A proline in an exposed loop sits at the heart of this site on a cupin type-2 domain-containing protein, flanked by charged loops and a patch of strands. The binder is a three-helix minibinder of 63 residues. All structures and binding outcomes here are computed predictions, not measurements.

Target sequence: MIVKKVAEEPLYENPHGVEAVNLYSHPNAVIIRLTLKPGESLRRHETPTDVAFYVLEGKGVVLIGDEKKEVEKDTLIESPADIVHCWYNESNEILRVLVIKAPKPTKPSNFLEPRKQ

Starting binder: SEAVRREAERLQDMMFELFELNGIDGGDAYIMARKKMSPEDRATYRRYMKRFMELLDILEAER

Here is the predicted structure of the unmutated complex.
């Protein structure tokens, strides 16, 4: 049995600049807990794998492609591979989101918009 | 601007080269950098990351 407590796991540096803890990394899945303080955001980016977001605490605004919605605790959001997405914490409380990438992506997320023709 | 975009691409490439030099591949590379990079390479990587984030901020403000 392997048990991980998020408080005992190290933070890692990431291009979003928000608090991120890796909880699981395996060829079949990567699981991360993100914490956004009031006013913080997750930069626009694309991930070359399907992602599920699950809101653990608080509420946030998620944008996937051209769709935008406010979501709250105990809500799952599907984010298809290769579609730009971002998050905003417009509230005055902590937003915590579990990120599930399945399978593990073959390359890191893309933070640079496609070049215009 | 195109100049800012090209510099951001260069920083990303430089971080990816550090991943390769340290045996890091795959989409969890940012996670693995803490565990797998030499102290010297990690210090360099962190400078590149900081600059990359600054350039991303500029590009986002230009949008």
């Amino acid at each position: 049995m392997i048990v991980k407590k998020v408080a005992e796991e190290p933070l890692y540096e990431n291009p979003h600049g928000v608090e991120a803890v890796n909880l699981y990394s395996h060829p079949n899945a990567v699981i991360i807990r993100l914490t956004l303080k009031p006013g913080e955001s997750l930069r626009r980016h694309e991930t070359p794998t399907d992602v599920a977001f699950y809101v653990l605490e608080g509420k946030g605004v998620v944008l996937i492609g051209d769709e935008k919605k406010e979501v709250e605790k105990d809500t799952l959001i599907e984010s298809p591979a290769d579609i730009v997405h971002c998050w905003y914490n417009e509230s005055n409380e902590i937003l915590r989101v579990l990120v599930i990438k399945a399978p593990k992506p073959t390359k890191p997320s893309n933070f640079l918009e496609p070049r215009k023709q | 601007s195109e100049a800012v975009r090209r510099e951001a691409e260069r920083l990303q490439d430089m971080m990816f080269e550090l991943f390769e030099l340290n045996g890091i591949d795959g989409g969890d590379a940012y996670i693995m950098a803490r565990k797998k990079m030499s102290p010297e390479d990690r210090a360099t990587y962190r400078r590149y990351m900081k600059r990359f984030m600054e350039l991303l901020d500029i590009l986002e403000a230009e949008r």

That proline is the target's P15. Each candidate mutates the binder, beginning from the best design so far, and only improvements are carried forward.

Q: How does M to A at position 53 look for binding?

A: Poor; predicted binding deteriorates. The binder's M53, in helix 3, rests against target P15, and with alanine the complex cannot be modelled confidently. A lone methyl group probably falls short of the loop.

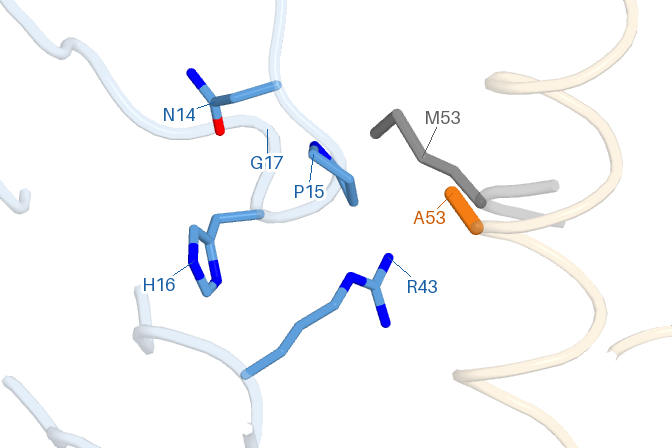
M to A at position 53, with the old side chain gray, the new one orange, and target N14, P15, H16, G17 and R43 blue. Each close-up shows one of several predicted models, with close polar atoms joined by dashes; the discussion ignores those that don't recur across predictions.

Q: Do D to E at position 57 and E to L at position 60 weaken or strengthen the binder's grip?

A: They are predicted to weaken it greatly. Both original helix 3 acids form salt bridges with target R43, and the candidate has no reliable placement. Lengthening one acid while removing the other may spoil that pairing.

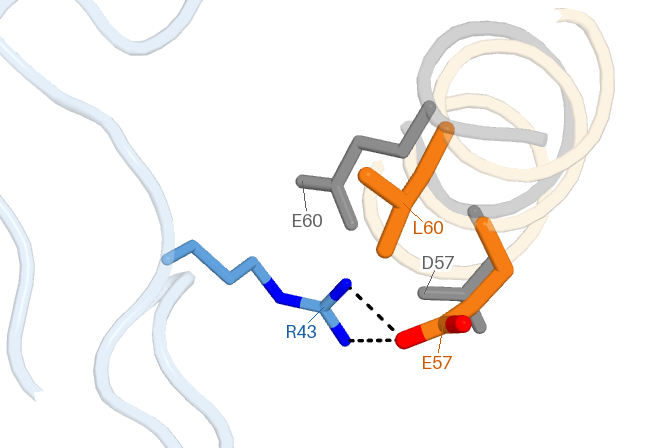
D to E at position 57 and E to L at position 60, beside target R43.

Q: Is the candidate with F to V at position 16, G to V at position 26 and G to W at position 27 predicted to be an improvement?

A: No, a step backward. Originally, F16 in helix 1 meets target P108, loop residue G26 grazes the same region, and G27 hydrogen-bonds to target P105, backbone to backbone. The new binding mode is uncertain. Replacing glycines may distort the loop, or valine may be too short at position 16.

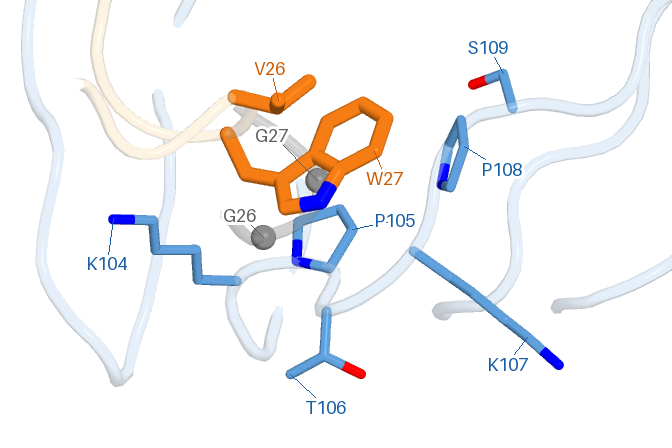
G to V at position 26 and G to W at position 27, along target K104 through S109.

Q: Does F to K at position 52 make this a weaker binder or a stronger one?

A: A far weaker one, by prediction. F52 in helix 3 lies against target P15, whereas the lysine candidate finds no dependable fit. Aromatic faces pair well with proline rings, and a flexible, charged chain is probably a poor substitute.

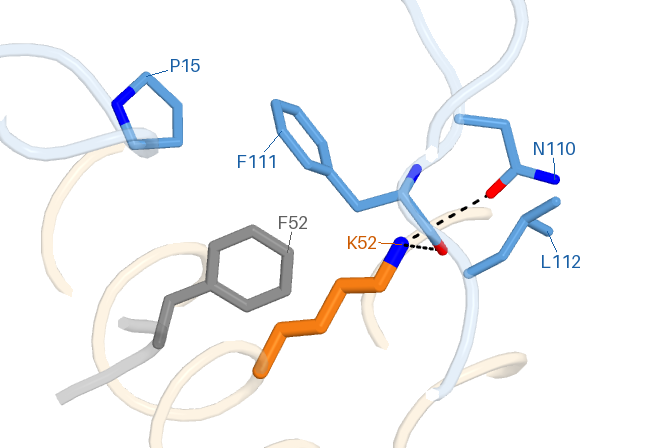
F to K at position 52, near target P15, N110, F111 and L112.

Q: Should I to M at position 31 with M to R at position 53 be considered a gain or a loss of binding?

A: A predicted gain. In helix 2, M31 keeps isoleucine's contacts with target Y12, N22 and I32 and also reaches V30. R53 still meets target P15, adds G17, and hydrogen-bonds to the backbone of N14, while its own backbone bonds to target R43. The binder's M49 also picks up target E13. Fuller packing and new hydrogen bonds may both contribute, and the pair is carried forward.

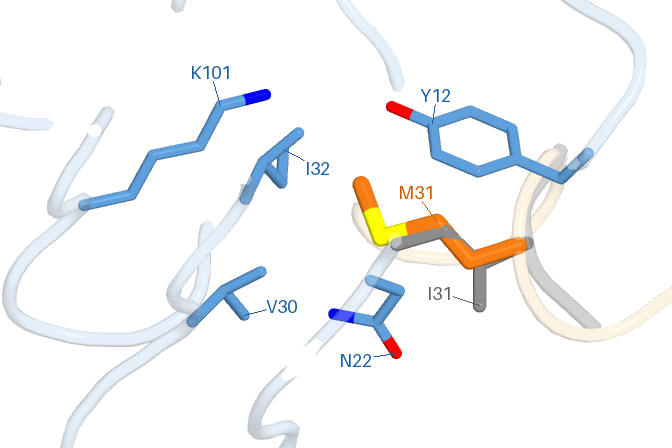
I to M at position 31, among target Y12, N22, V30, I32 and K101.

Q: Do R to Y at position 53 and E to D at position 60 damage or benefit the interface?

A: Predicted binding suffers badly. With no trustworthy model of this complex, the cause can only be inferred. Tyrosine may not reproduce arginine's bond to the target's N14 backbone, and the shorter aspartate may struggle to reach target R43.

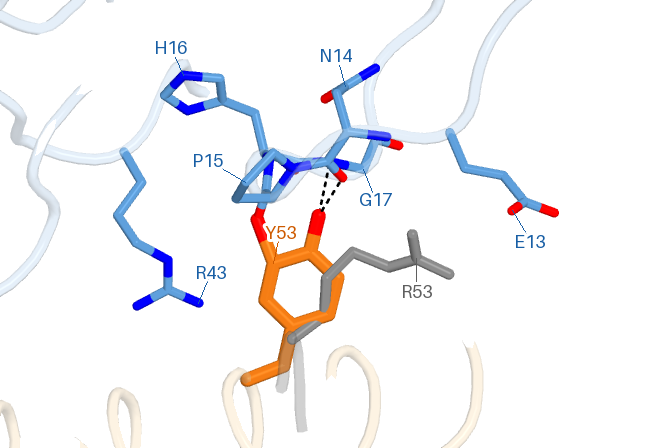
R to Y at position 53, beside target E13 through G17 and R43.

Q: How do F to L at position 16 and D to T at position 57 look for binding?

A: Very poor; computed binding falls sharply. L16 still touches target P108, but T57 offers target R43 a hydrogen bond in place of a salt bridge. The binder's G27 also loses its bond to target P105. New links, including binder D25 to target K104, apparently fail to compensate.

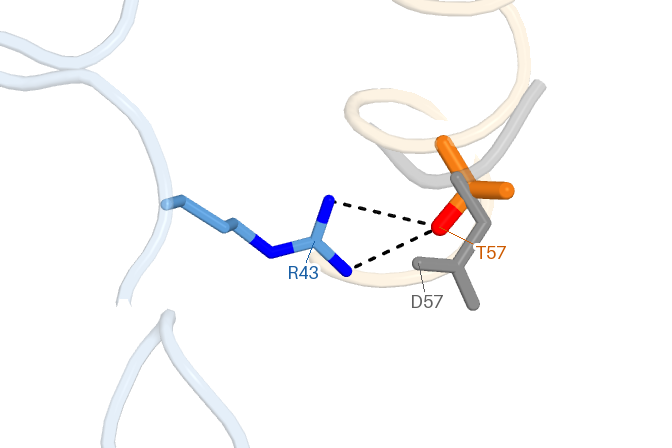
D to T at position 57, next to target R43.

Q: Do R to Y at position 5, F to M at position 52 and R to W at position 63 loosen or tighten the grip?

A: They loosen the predicted grip. In helix 1, position 5 stays against target L112, its hydrogen bond moving from the backbone of E113 to that of L112. M52 leaves target P15 for L112, and the terminal W63 gives up arginine's salt bridge with target E113. Uncovering the proline could matter, but no mutation is isolated.

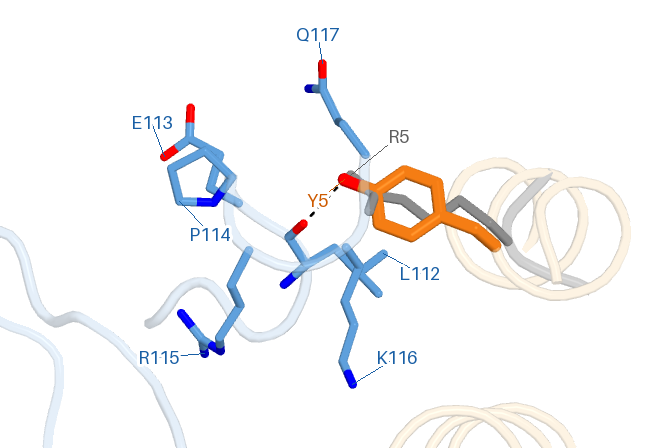
R to Y at position 5, alongside target L112 through Q117.

Q: Is A to M at position 29 predicted to improve on the best design so far?

A: No, it is a long step backward. A29 in helix 2 only brushes target P108; methionine settles against it, and binder Y45 gains contact with target E13. These added contacts do not explain the decline.

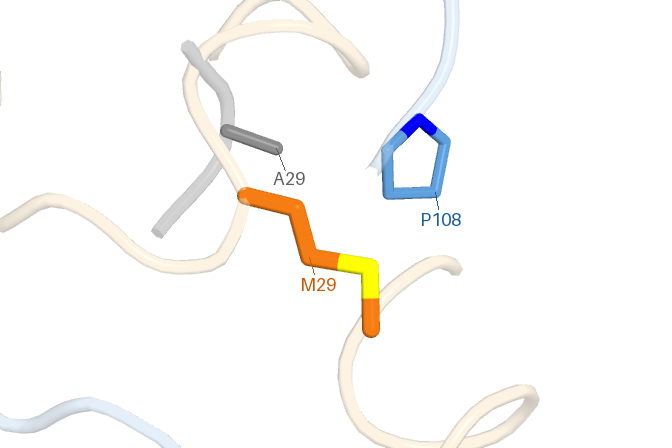
A to M at position 29, by target P108.

Q: Does Y to W at position 30 make this a weaker binder?

A: Yes, it is expected to be much weaker. Y30 in helix 2 spans target Y12, P15 and P108. Tryptophan keeps the prolines and adds target F111 and a bond to the S109 backbone, but loses Y12. Binder M49, E60 and R63 also lose some packing, suggesting that the larger ring unsettles helix 3 even as helix 1 gains contacts.

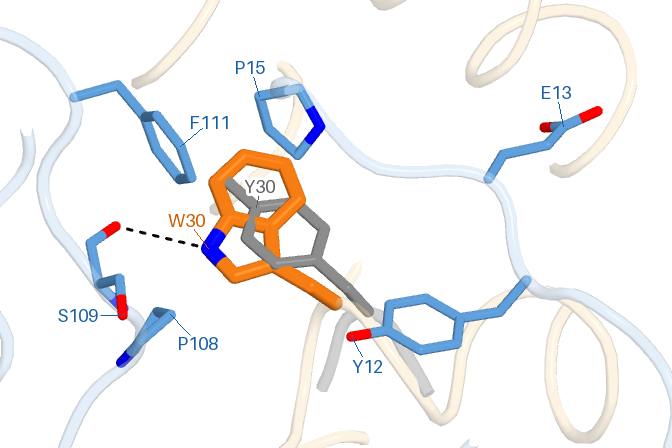
Y to W at position 30, amid target Y12, P15, P108, S109 and F111.

Q: Should L to K at position 56 be considered a gain-of-binding mutation?

A: No, the predicted loss is large. L56 in helix 3 nestles against target R43 and F111, and the lysine candidate cannot be placed with confidence. A positive charge probably suits neither the arginine nor this nonpolar contact.

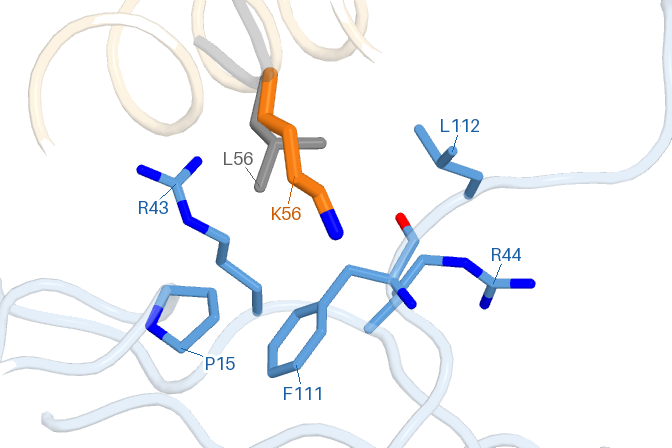
L to K at position 56, laid onto the earlier design's pose, near target P15, R43 and F111.

Q: Do M to H at position 31 and E to Q at position 62 damage the interface?

A: No, predicted binding roughly holds. H31 retains target Y12 and N22 but loses V30 and I32, while position 62 in helix 3 makes no lasting contact either way. Binder D25 replaces D28 in the salt bridge to target K104, and binder E9 gains target L112, so gains may offset losses. Neither mutation is kept.

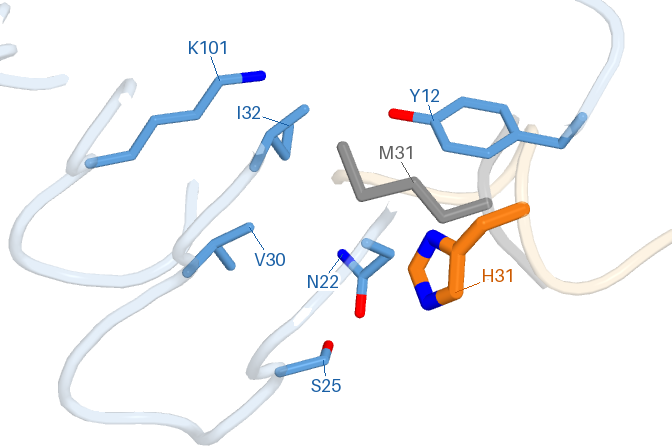
M to H at position 31, facing target Y12, N22, V30 and I32.

Q: How does R to Y at position 42 look for binding?

A: Promising: predicted binding improves. R42 in helix 3 pairs with target E13 in the starting design, but has no stable partner in the best design so far. Tyrosine only skims E13, so the contacts leave the gain unexplained. Y42 is carried forward.

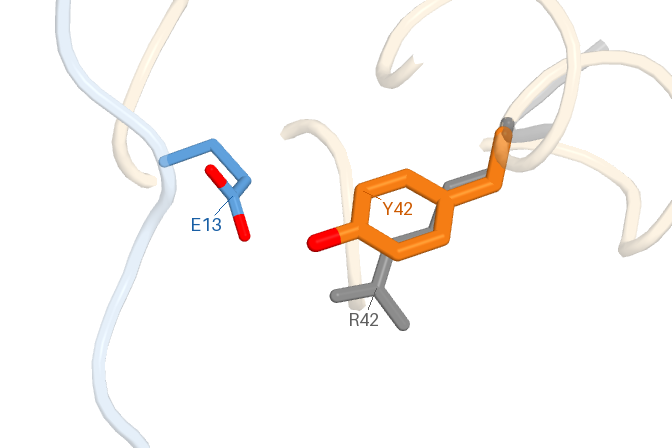
R to Y at position 42, near target E13.

Q: Do D to E at position 28, M to Y at position 49 and E to L at position 60 weaken or strengthen the grip?

A: They weaken the modelled grip severely. Beforehand, loop residue D28 engages target S25 and K104, M49 in helix 3 lies along target E13 through P15, and E60 pairs with target R43. Afterward, no convincing arrangement emerges. Altered reach, extra bulk or the lost charge could each be responsible.

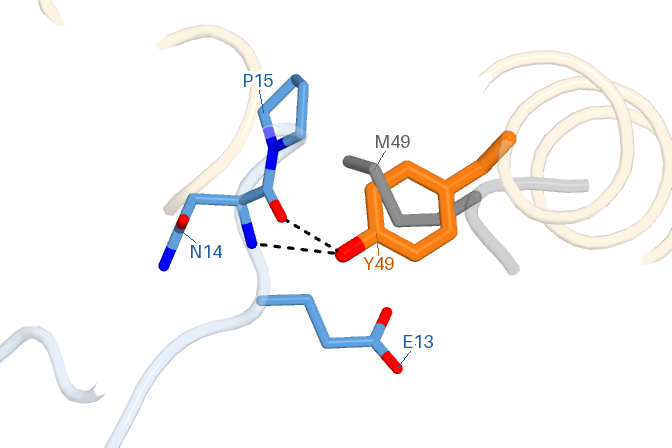
M to Y at position 49, beside target E13, N14 and P15.

Q: Is the candidate with G to E at position 26 and R to Q at position 34 predicted to be an improvement?

A: No, a setback. Both positions touch the target only lightly before and after, 26 near P108 and 34, in helix 2, near L11. However, binder G27 loses its bond to target P105, and D28 its packing against target K104. The loop may depend on glycine's flexibility, though that mutation is not tested alone.

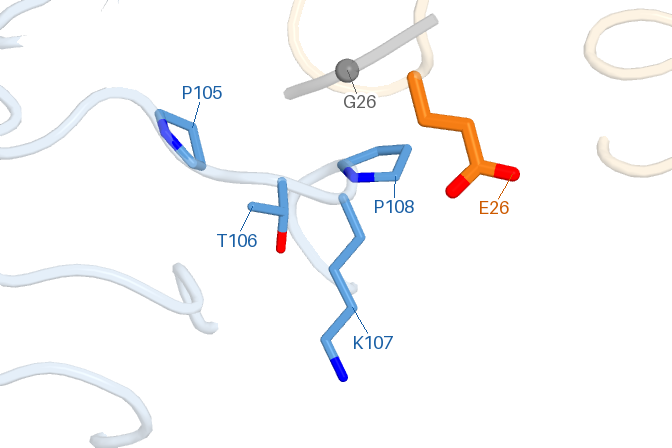
G to E at position 26, along target P105 through P108.

Q: Do Q to E at position 12, M to L at position 14 and Y to F at position 45 make this a weaker binder?

A: No, a stronger one is predicted. Before and after, position 12 in helix 1 grazes target L112, position 14 has no steady partner, and position 45 in helix 3 grazes target E13. The contacts offer no explanation, though the binder's own fold may benefit. All three mutations are carried forward.

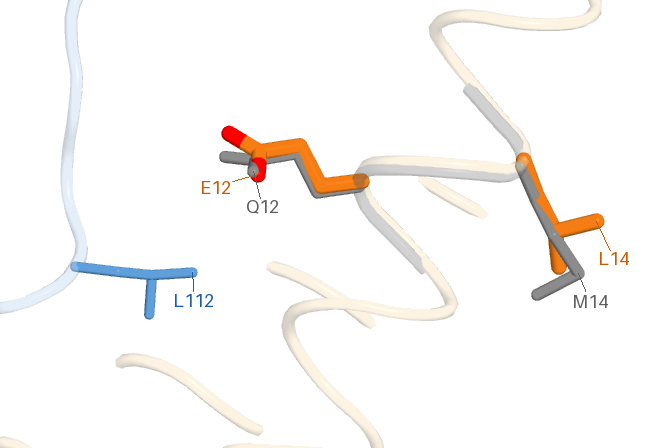
Q to E at position 12 and M to L at position 14, with target L112.

Q: Should D to I at position 57 be considered a gain-of-binding mutation?

A: No, it is predicted to lose binding. Isoleucine leans on target R43 but cannot form aspartate's salt bridge, and the backbone of binder R53 loses its bond to that arginine. Nonpolar contact seems not to replace charge pairing here.

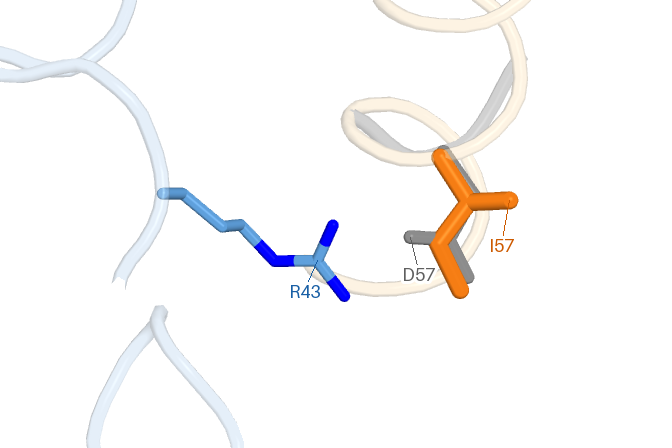
D to I at position 57, beside target R43.

The best design overall carries E12, L14, M31, Y42, F45 and R53. Its interface is modelled confidently, and it is predicted to bind far better than the starting design.

Final binder: SEAVRREAERLEDLMFELFELNGIDGGDAYMMARKKMSPEDYATFRRYMKRFRELLDILEAER

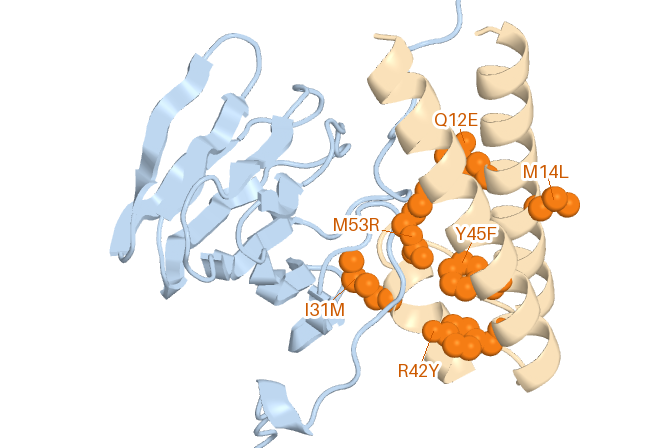
The whole final complex, with the target pale blue, the binder pale orange and side chains that differ from the start as orange spheres.

The predictions favor a binder that surrounds target P15 with Y30, M49, F52 and a long side chain at position 53, where arginine adds hydrogen bonds and, in the final model, a salt bridge to target E13. At target R43 they favor nonpolar L56 with the acids D57 and E60. Along target K104 through P108 they favor keeping the binder's aromatic F16, flexible G26 and G27, acidic D28 and small A29, though most of these are changed only in combination. Against the target's strands, position 31 accommodates methionine or histidine.

The predictions argue against lysine at position 52 or 56, alanine at 53, extra bulk at 29 or 30, and losing the acid at 57. They leave room for gains at the edge of the interface, while added contacts alone are no assurance of better predicted binding.